Student: The target is an SCP2 sterol-binding domain-containing protein from a Chloroflexota bacterium.

Target sequence: MTDTTQAFFERLAARGYEPLLHSISGTIRWDIEDTGSWFVVVNNGSLTVSRDTTGADCVLACSREDFDRMVRGKQNPITLFMQGKMKITGNLGLALILQRLFPDESLSGTAQGKKERQ

Starting minibinder: KLKKKIKKFKKLAEKIEKILDENSDLSYDEIEKLWNEVNDLFFEVRPEAGSDKEKKEFNKVEKLMIKILFKMAKIFRKN

In silico complex, binder last:
Amino acid sequence: MTDTTQAFFERLAARGYEPLLHSISGTIRWDIEDTGSWFVVVNNGSLTVSRDTTGADCVLACSREDFDRMVRGKQNPITLFMQGKMKITGNLGLALILQRLFPDESLSGTAQGKKERQ
Amino acid sequence: KLKKKIKKFKKLAEKIEKILDENSDLSYDEIEKLWNEVNDLFFEVRPEAGSDKEKKEFNKVEKLMIKILFKMAKIFRKN
């Protein structure tokens, strides 16, 4: 039941460093329906993933189905927030930047290439 | 270069805010199109390795994005 969700966070942890986040530090909590909480700690681009930490600068909460769509590039977390399907609390600036952690195939045929460039 | 991109972003953001302020009946597709335009430019403005002054300017850009986000969300959520 959590294969897509767990796989996403395992890929983040295995990546260890995300260049798009090189100047970013903060802790993000993802509360995904029926899977519990997932914590991503960013330290100047370095990523660690945890299931247990003592706080977050930004909390994002959504349904399992919406998260699966985001991982597949079918939805964007910010547009889900606009619709009221994603609850975001804390540092919204982090949420804006974190859009880049998800593929975005809904906007163009070459979105992966465009999305990963600065 | 960064200063030029910020100027371009601010002009687009002002245009979008005016559209949102003047049109409370925009469709989801219309709002998403506007968001994608400003969001693409937002990530072009993001500094790679900048001075403290450049970081402060980007913070202003972030605040404009958040302001636009809340205006768009308000339109989506009205009955």

Tutor: All structures and effects on binding here come from calculation, not from experiment.

Student: The first round changes the binder with Phe43Gln, Glu48Leu and Arg77Trp. What happens?

Tutor: It comes out far behind the start, our reference, in the prediction. Originally, Phe43 rests against the target's Ile97 and Arg100, Glu48's backbone hydrogen-bonds to target His22, and Arg77 bonds to the backbone of target Phe81. The variant cannot be placed reliably, and no single change can be blamed.

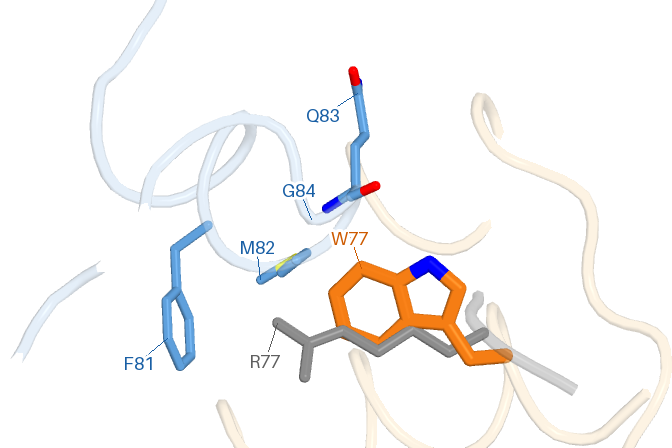
Arg77Trp overlaid on the earlier pose near target Phe81 and Met82, with the old side chain gray, the new orange and target residues blue. Throughout, dashed lines are the polar contacts of just the one model drawn; the discussion ignores those that don't recur across predictions.

Student: What about Glu62Pro?

Tutor: It is predicted to bind worse. Glu62 grazes the target's Gly93, Leu96 and Ile97, while proline grazes only Leu96, and binder Glu48 loses its hydrogen bond. Proline lacks a backbone NH, so it may distort the binder's third helix.

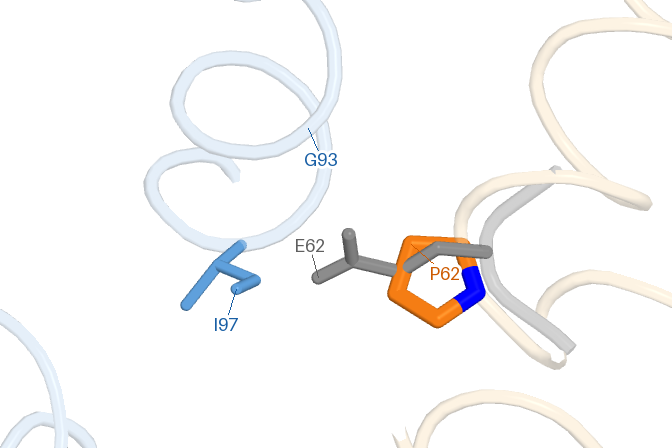
Glu62Pro beside target Gly93 and Ile97.

Student: And Phe43Tyr, Ala73Asp and Phe76Gly?

Tutor: The calculation strongly disfavors them and finds no dependable binding arrangement. Phe76 covers the target's Met82, and Ala73 lies at its edge. Removing the ring and adding a charge could spoil that greasy contact, though the new hydroxyl at 43 may also matter.

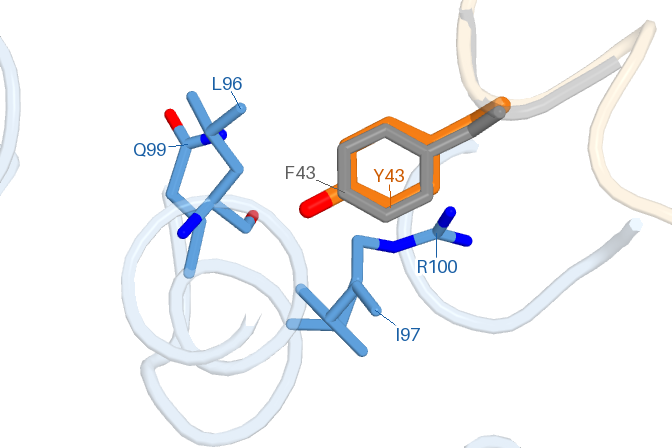
Phe43Tyr overlaid on the earlier pose near target Ile97 and Arg100.

Student: How does Phe42Val fare?

Tutor: Expect a much weaker binder, with no trustworthy pose. Phe42, in the second helix, lies against the target's Leu96. Valine is also hydrophobic, but probably too short to fill that space.

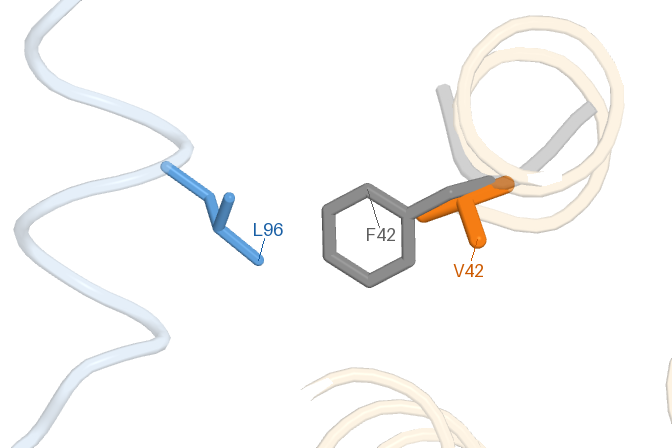
Phe42Val beside target Leu96.

Student: What does Glu48Pro do?

Tutor: The prediction is about level, so the reference stays. The backbone hydrogen bond to target His22 disappears with nothing lasting in its place, suggesting it contributes little.

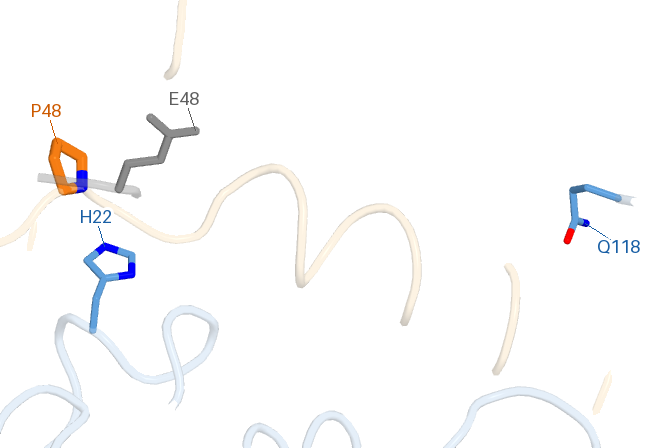
Glu48Pro with target His22 and Gln118.

Student: And Phe76Asp?

Tutor: It falls far behind in the prediction. The ring's contact with target Met82 gives way to an uncertain pose. A short, charged side chain is presumably a poor partner for methionine.

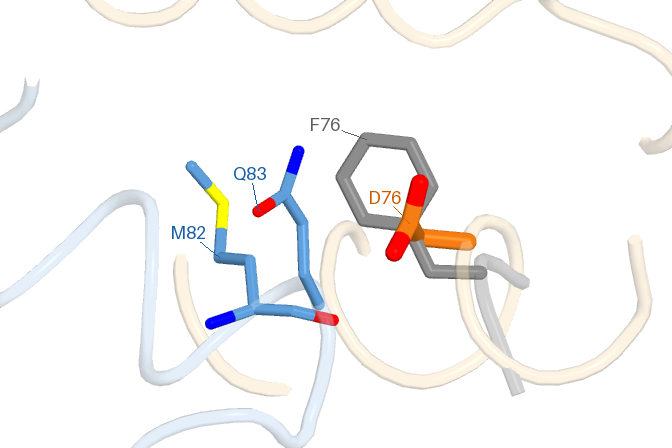
Phe76Asp near target Met82 and Gln83.

Student: What of Phe43Arg, Glu62Tyr and Met65Gln?

Tutor: That design is predicted to bind much worse, and its placement is unresolved. Arginine would bring positive charge toward the target's Arg100, glutamine replaces a nonpolar contact with target Leu96, and tyrosine adds bulk near target Gly93. Any could be responsible.

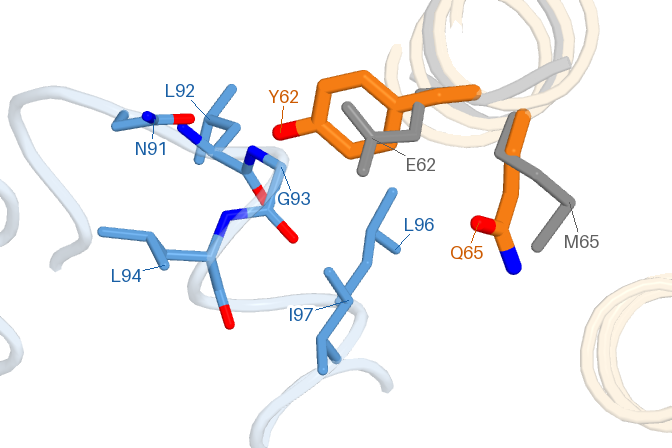
Glu62Tyr and Met65Gln overlaid on the earlier pose near target Gly93, Leu96 and Ile97.

Student: Suppose we take Arg46Leu, Ala49Gln and Phe76Pro.

Tutor: These are heavily disfavored by the calculation, with no convincing complex. Leucine cannot reproduce Arg46's hydrogen bonds to the target's Ser23 and Leu20 backbone, and proline removes the ring from target Met82. Ala49 only brushes target His22, but the effects cannot be separated.

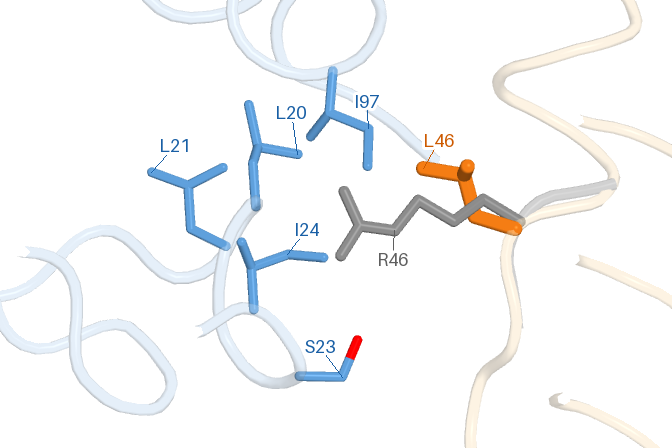
Arg46Leu overlaid on the earlier pose near target Leu20 and Ser23.

Student: How about Pro47Asp?

Tutor: It comes out ahead in the prediction and becomes the reference. Proline only skims the target's His22 and Ser23, whereas aspartate forms a salt bridge with target Arg100. That pairing plausibly explains the gain, which comes despite the loss of binder Glu48's hydrogen bond.

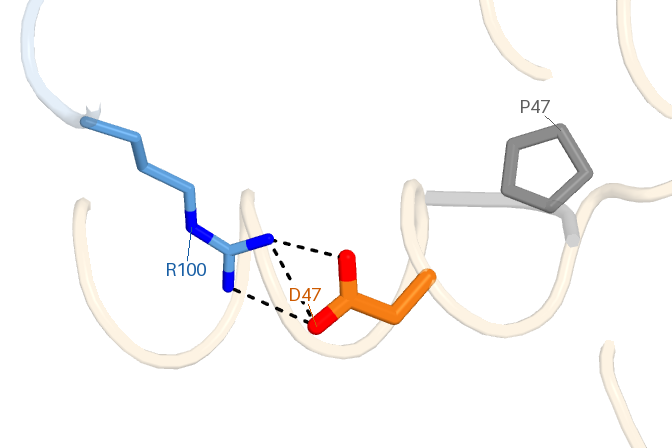
Pro47Asp beside target Arg100, with the old binder overlaid on the new pose.

Student: On that reference, what do Phe42His, Ala49Gly and Leu69Lys give?

Tutor: A far weaker binder is expected, without a reliable pose. Phe42 now meets the target's Leu96 and Ile97, and Leu69 nestles among its Ile78, Phe81 and Met82. Polar or charged replacements probably suit those surfaces badly, though neither is isolated here. Ala49 has no lasting target contact to lose.

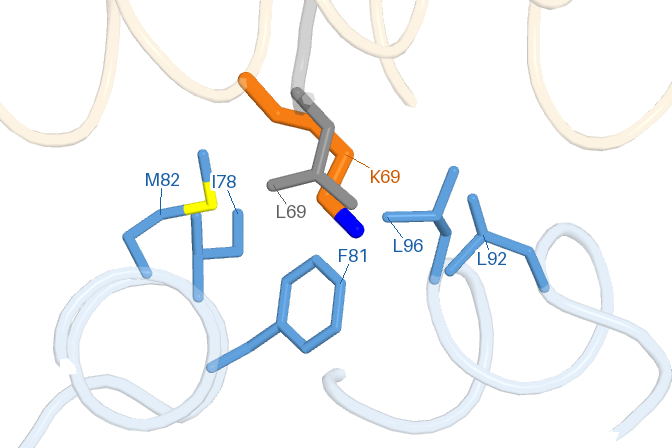
Leu69Lys near target Ile78, Phe81 and Met82.

Student: And Leu34Lys?

Tutor: The calculation disfavors it sharply and cannot settle on a pose. Leu34 makes no persistent contact with the target, so contacts don't explain this. It may help hold the binder's own helices together.

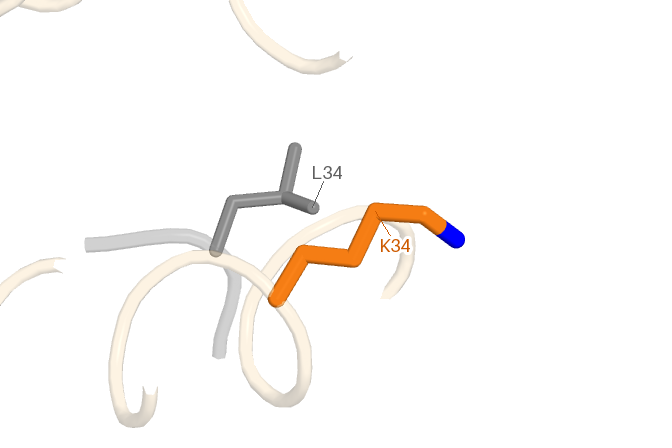
Leu34Lys overlaid on the earlier pose, with no target residue close enough to show.

Student: What happens with Asp47Glu?

Tutor: It is predicted to bind far worse. The charge is preserved, yet the pose with the salt bridge to target Arg100 is no longer dependable. Proline holds a pose without that bridge, so glutamate's extra length may itself interfere.

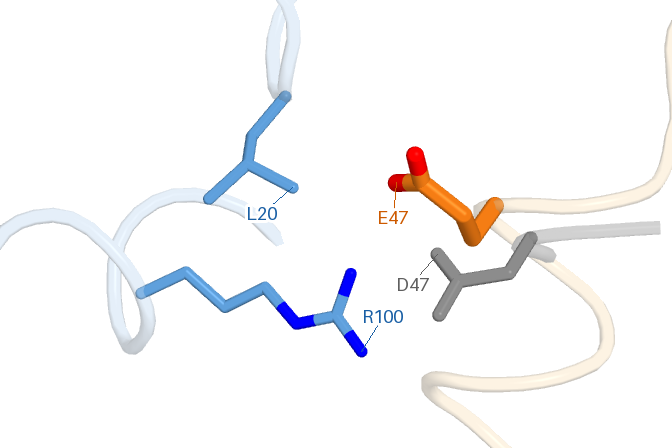
Asp47Glu overlaid on the earlier pose near target Leu20 and Arg100.

Student: What about Arg46His, Phe70Leu and Phe76Ile?

Tutor: The calculation favors this set, making it the new reference. Arg46 bonds to the target's Leu20 backbone and touches Ile97, but sits near the like-charged Arg100. Histidine keeps the Ile97 contact and hydrogen-bonds to target Ser23, perhaps easing repulsion.

Leu70 retains target Phe81 but gives up Leu92, Ile76 reaches target Gln83 as well as Met82, and binder Met65 regains contact with target Leu96. The credit belongs to the set.

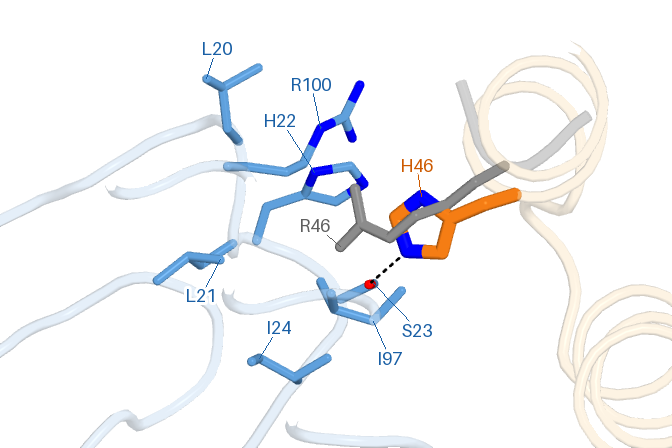
Arg46His among target Leu20, Ser23, Ile97 and Arg100.

Student: Then Asn39Lys, Ile76Asp and Arg77Pro?

Tutor: They land far behind in the prediction. Asn39's hydrogen bond to target Gln99 dwindles to a glancing touch. Position 76 lets go of target Met82 and Gln83, and position 77 loses its bonds to the target's Phe81 and Met82 backbone. The binder shifts, and its Tyr28, Leu69 and Leu70 lose contacts too. This fits the earlier result for aspartate at 76, though the other changes may contribute.

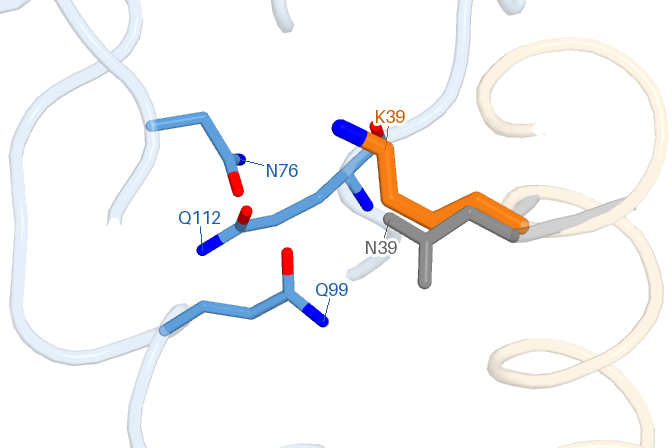
Asn39Lys near target Asn76, Gln99 and Gln112.

Student: How does Phe42Arg do?

Tutor: It is expected to be a much weaker binder. Arginine still touches target Leu96 and even hydrogen-bonds to its backbone, but loses Ile97. Binder Glu62, Met65 and Arg77 also lose contacts. As with valine, the likely problem is the missing broad, nonpolar ring.

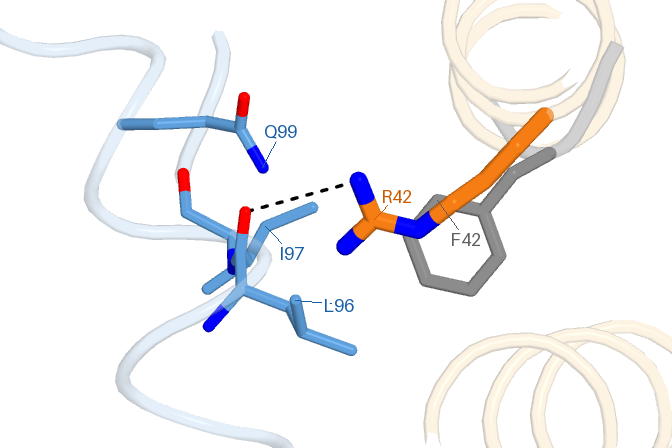
Phe42Arg beside target Leu96, Ile97 and Gln99.

Student: And Asn39Leu?

Tutor: Predicted binding is essentially unchanged, and the reference stands. Leucine only brushes target Gln99, so asparagine's hydrogen bond there seems dispensable.

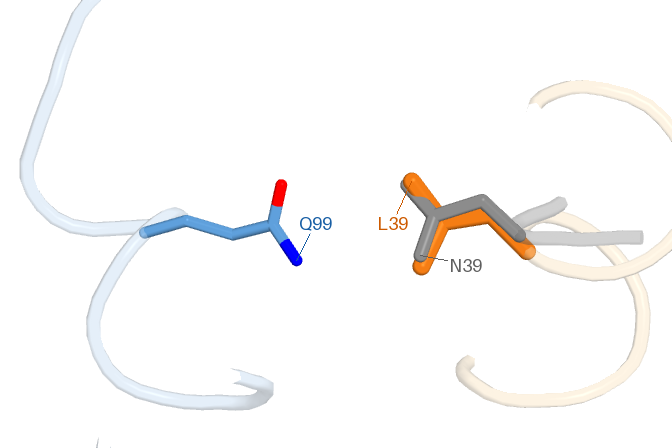
Asn39Leu beside target Gln99.

Student: What does Lys1Ser do?

Tutor: It is predicted to bind better and is carried forward. Neither residue at the binder's tip makes lasting target contact, and binder Tyr28 loses its contact with target Thr79. The contacts leave this gain unexplained.

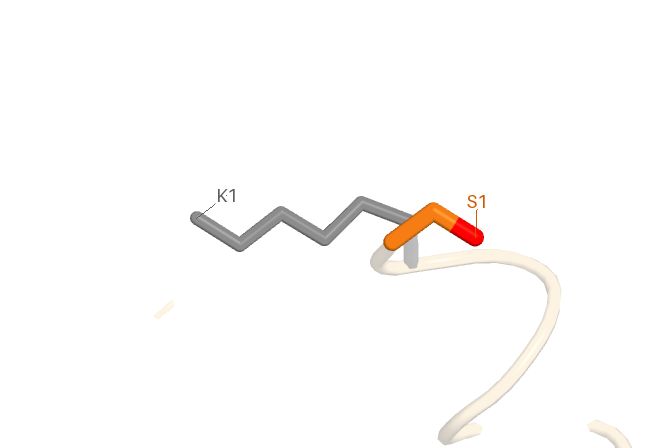
Lys1Ser, with no target residue close enough to show.

Student: And Asp40Lys, Phe43Leu and Glu57Leu?

Tutor: They come out about even in the prediction and are not kept. Lys40 newly bonds to the target's Ser108 backbone and touches Thr110. Leu43 keeps target Arg100 while trading Ile97 for Gln99 and Leu107, and position 57 remains without steady contact. Binder Tyr28, Trp35 and Leu69 gain contacts too, so a busier interface need not be favored.

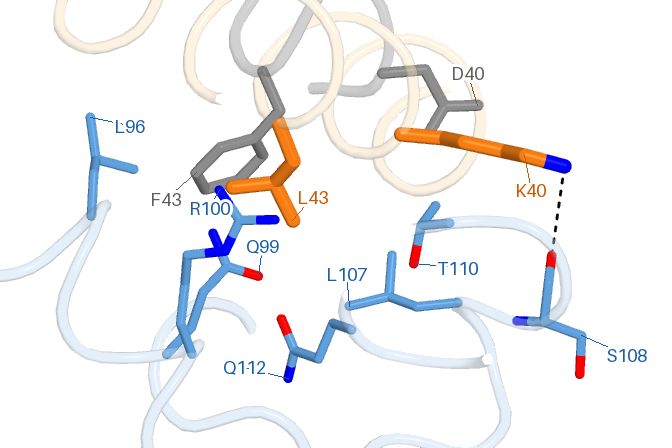
Phe43Leu and Asp40Lys near target Gln99, Arg100, Leu107, Ser108 and Thr110.

Student: Which design is best overall?

Tutor: The one carrying Lys1Ser, Arg46His, Pro47Asp, Phe70Leu and Phe76Ile. It is predicted to bind far better than the start, with a confidently modelled interface.

Final sequence: SLKKKIKKFKKLAEKIEKILDENSDLSYDEIEKLWNEVNDLFFEVHDEAGSDKEKKEFNKVEKLMIKILLKMAKIIRKN

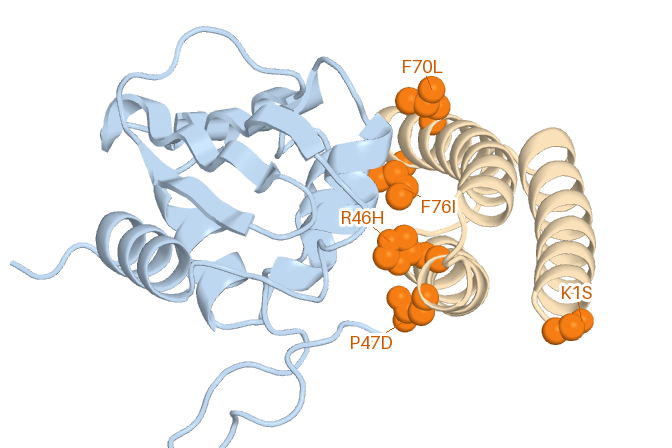
The final complex, with the target pale blue, the binder pale orange and side chains that differ from the start as orange spheres.

Student: So what does this target want from a binder?

Tutor: The predictions favor nonpolar cover for its hydrophobic surfaces. Binder Trp35, Leu69, Leu70, Met72, Ala73 and Ile76 cover the patch formed by target Ile78, Phe81 and Met82. Binder Phe42, Phe43, Phe58, Met65 and Ile66 cover target Leu92, Leu96 and Ile97. The clearest preferences are phenylalanine at 42 and a sizeable hydrophobic side chain at 76, while leucine at 43 is tolerated alongside other changes.

Among polar contacts, they favor aspartate specifically at 47, facing target Arg100. The best design also pairs His46 with target Ser23 and Arg77 with the target's backbone, though neither is tested alone. The hydrogen bonds from binder positions 39 and 48 appear optional.

The calculations advise against valine or arginine at 42, aspartate at 76, glutamate at 47, proline at 62, and lysine at 34, even though Leu34 has no steady contact with the target.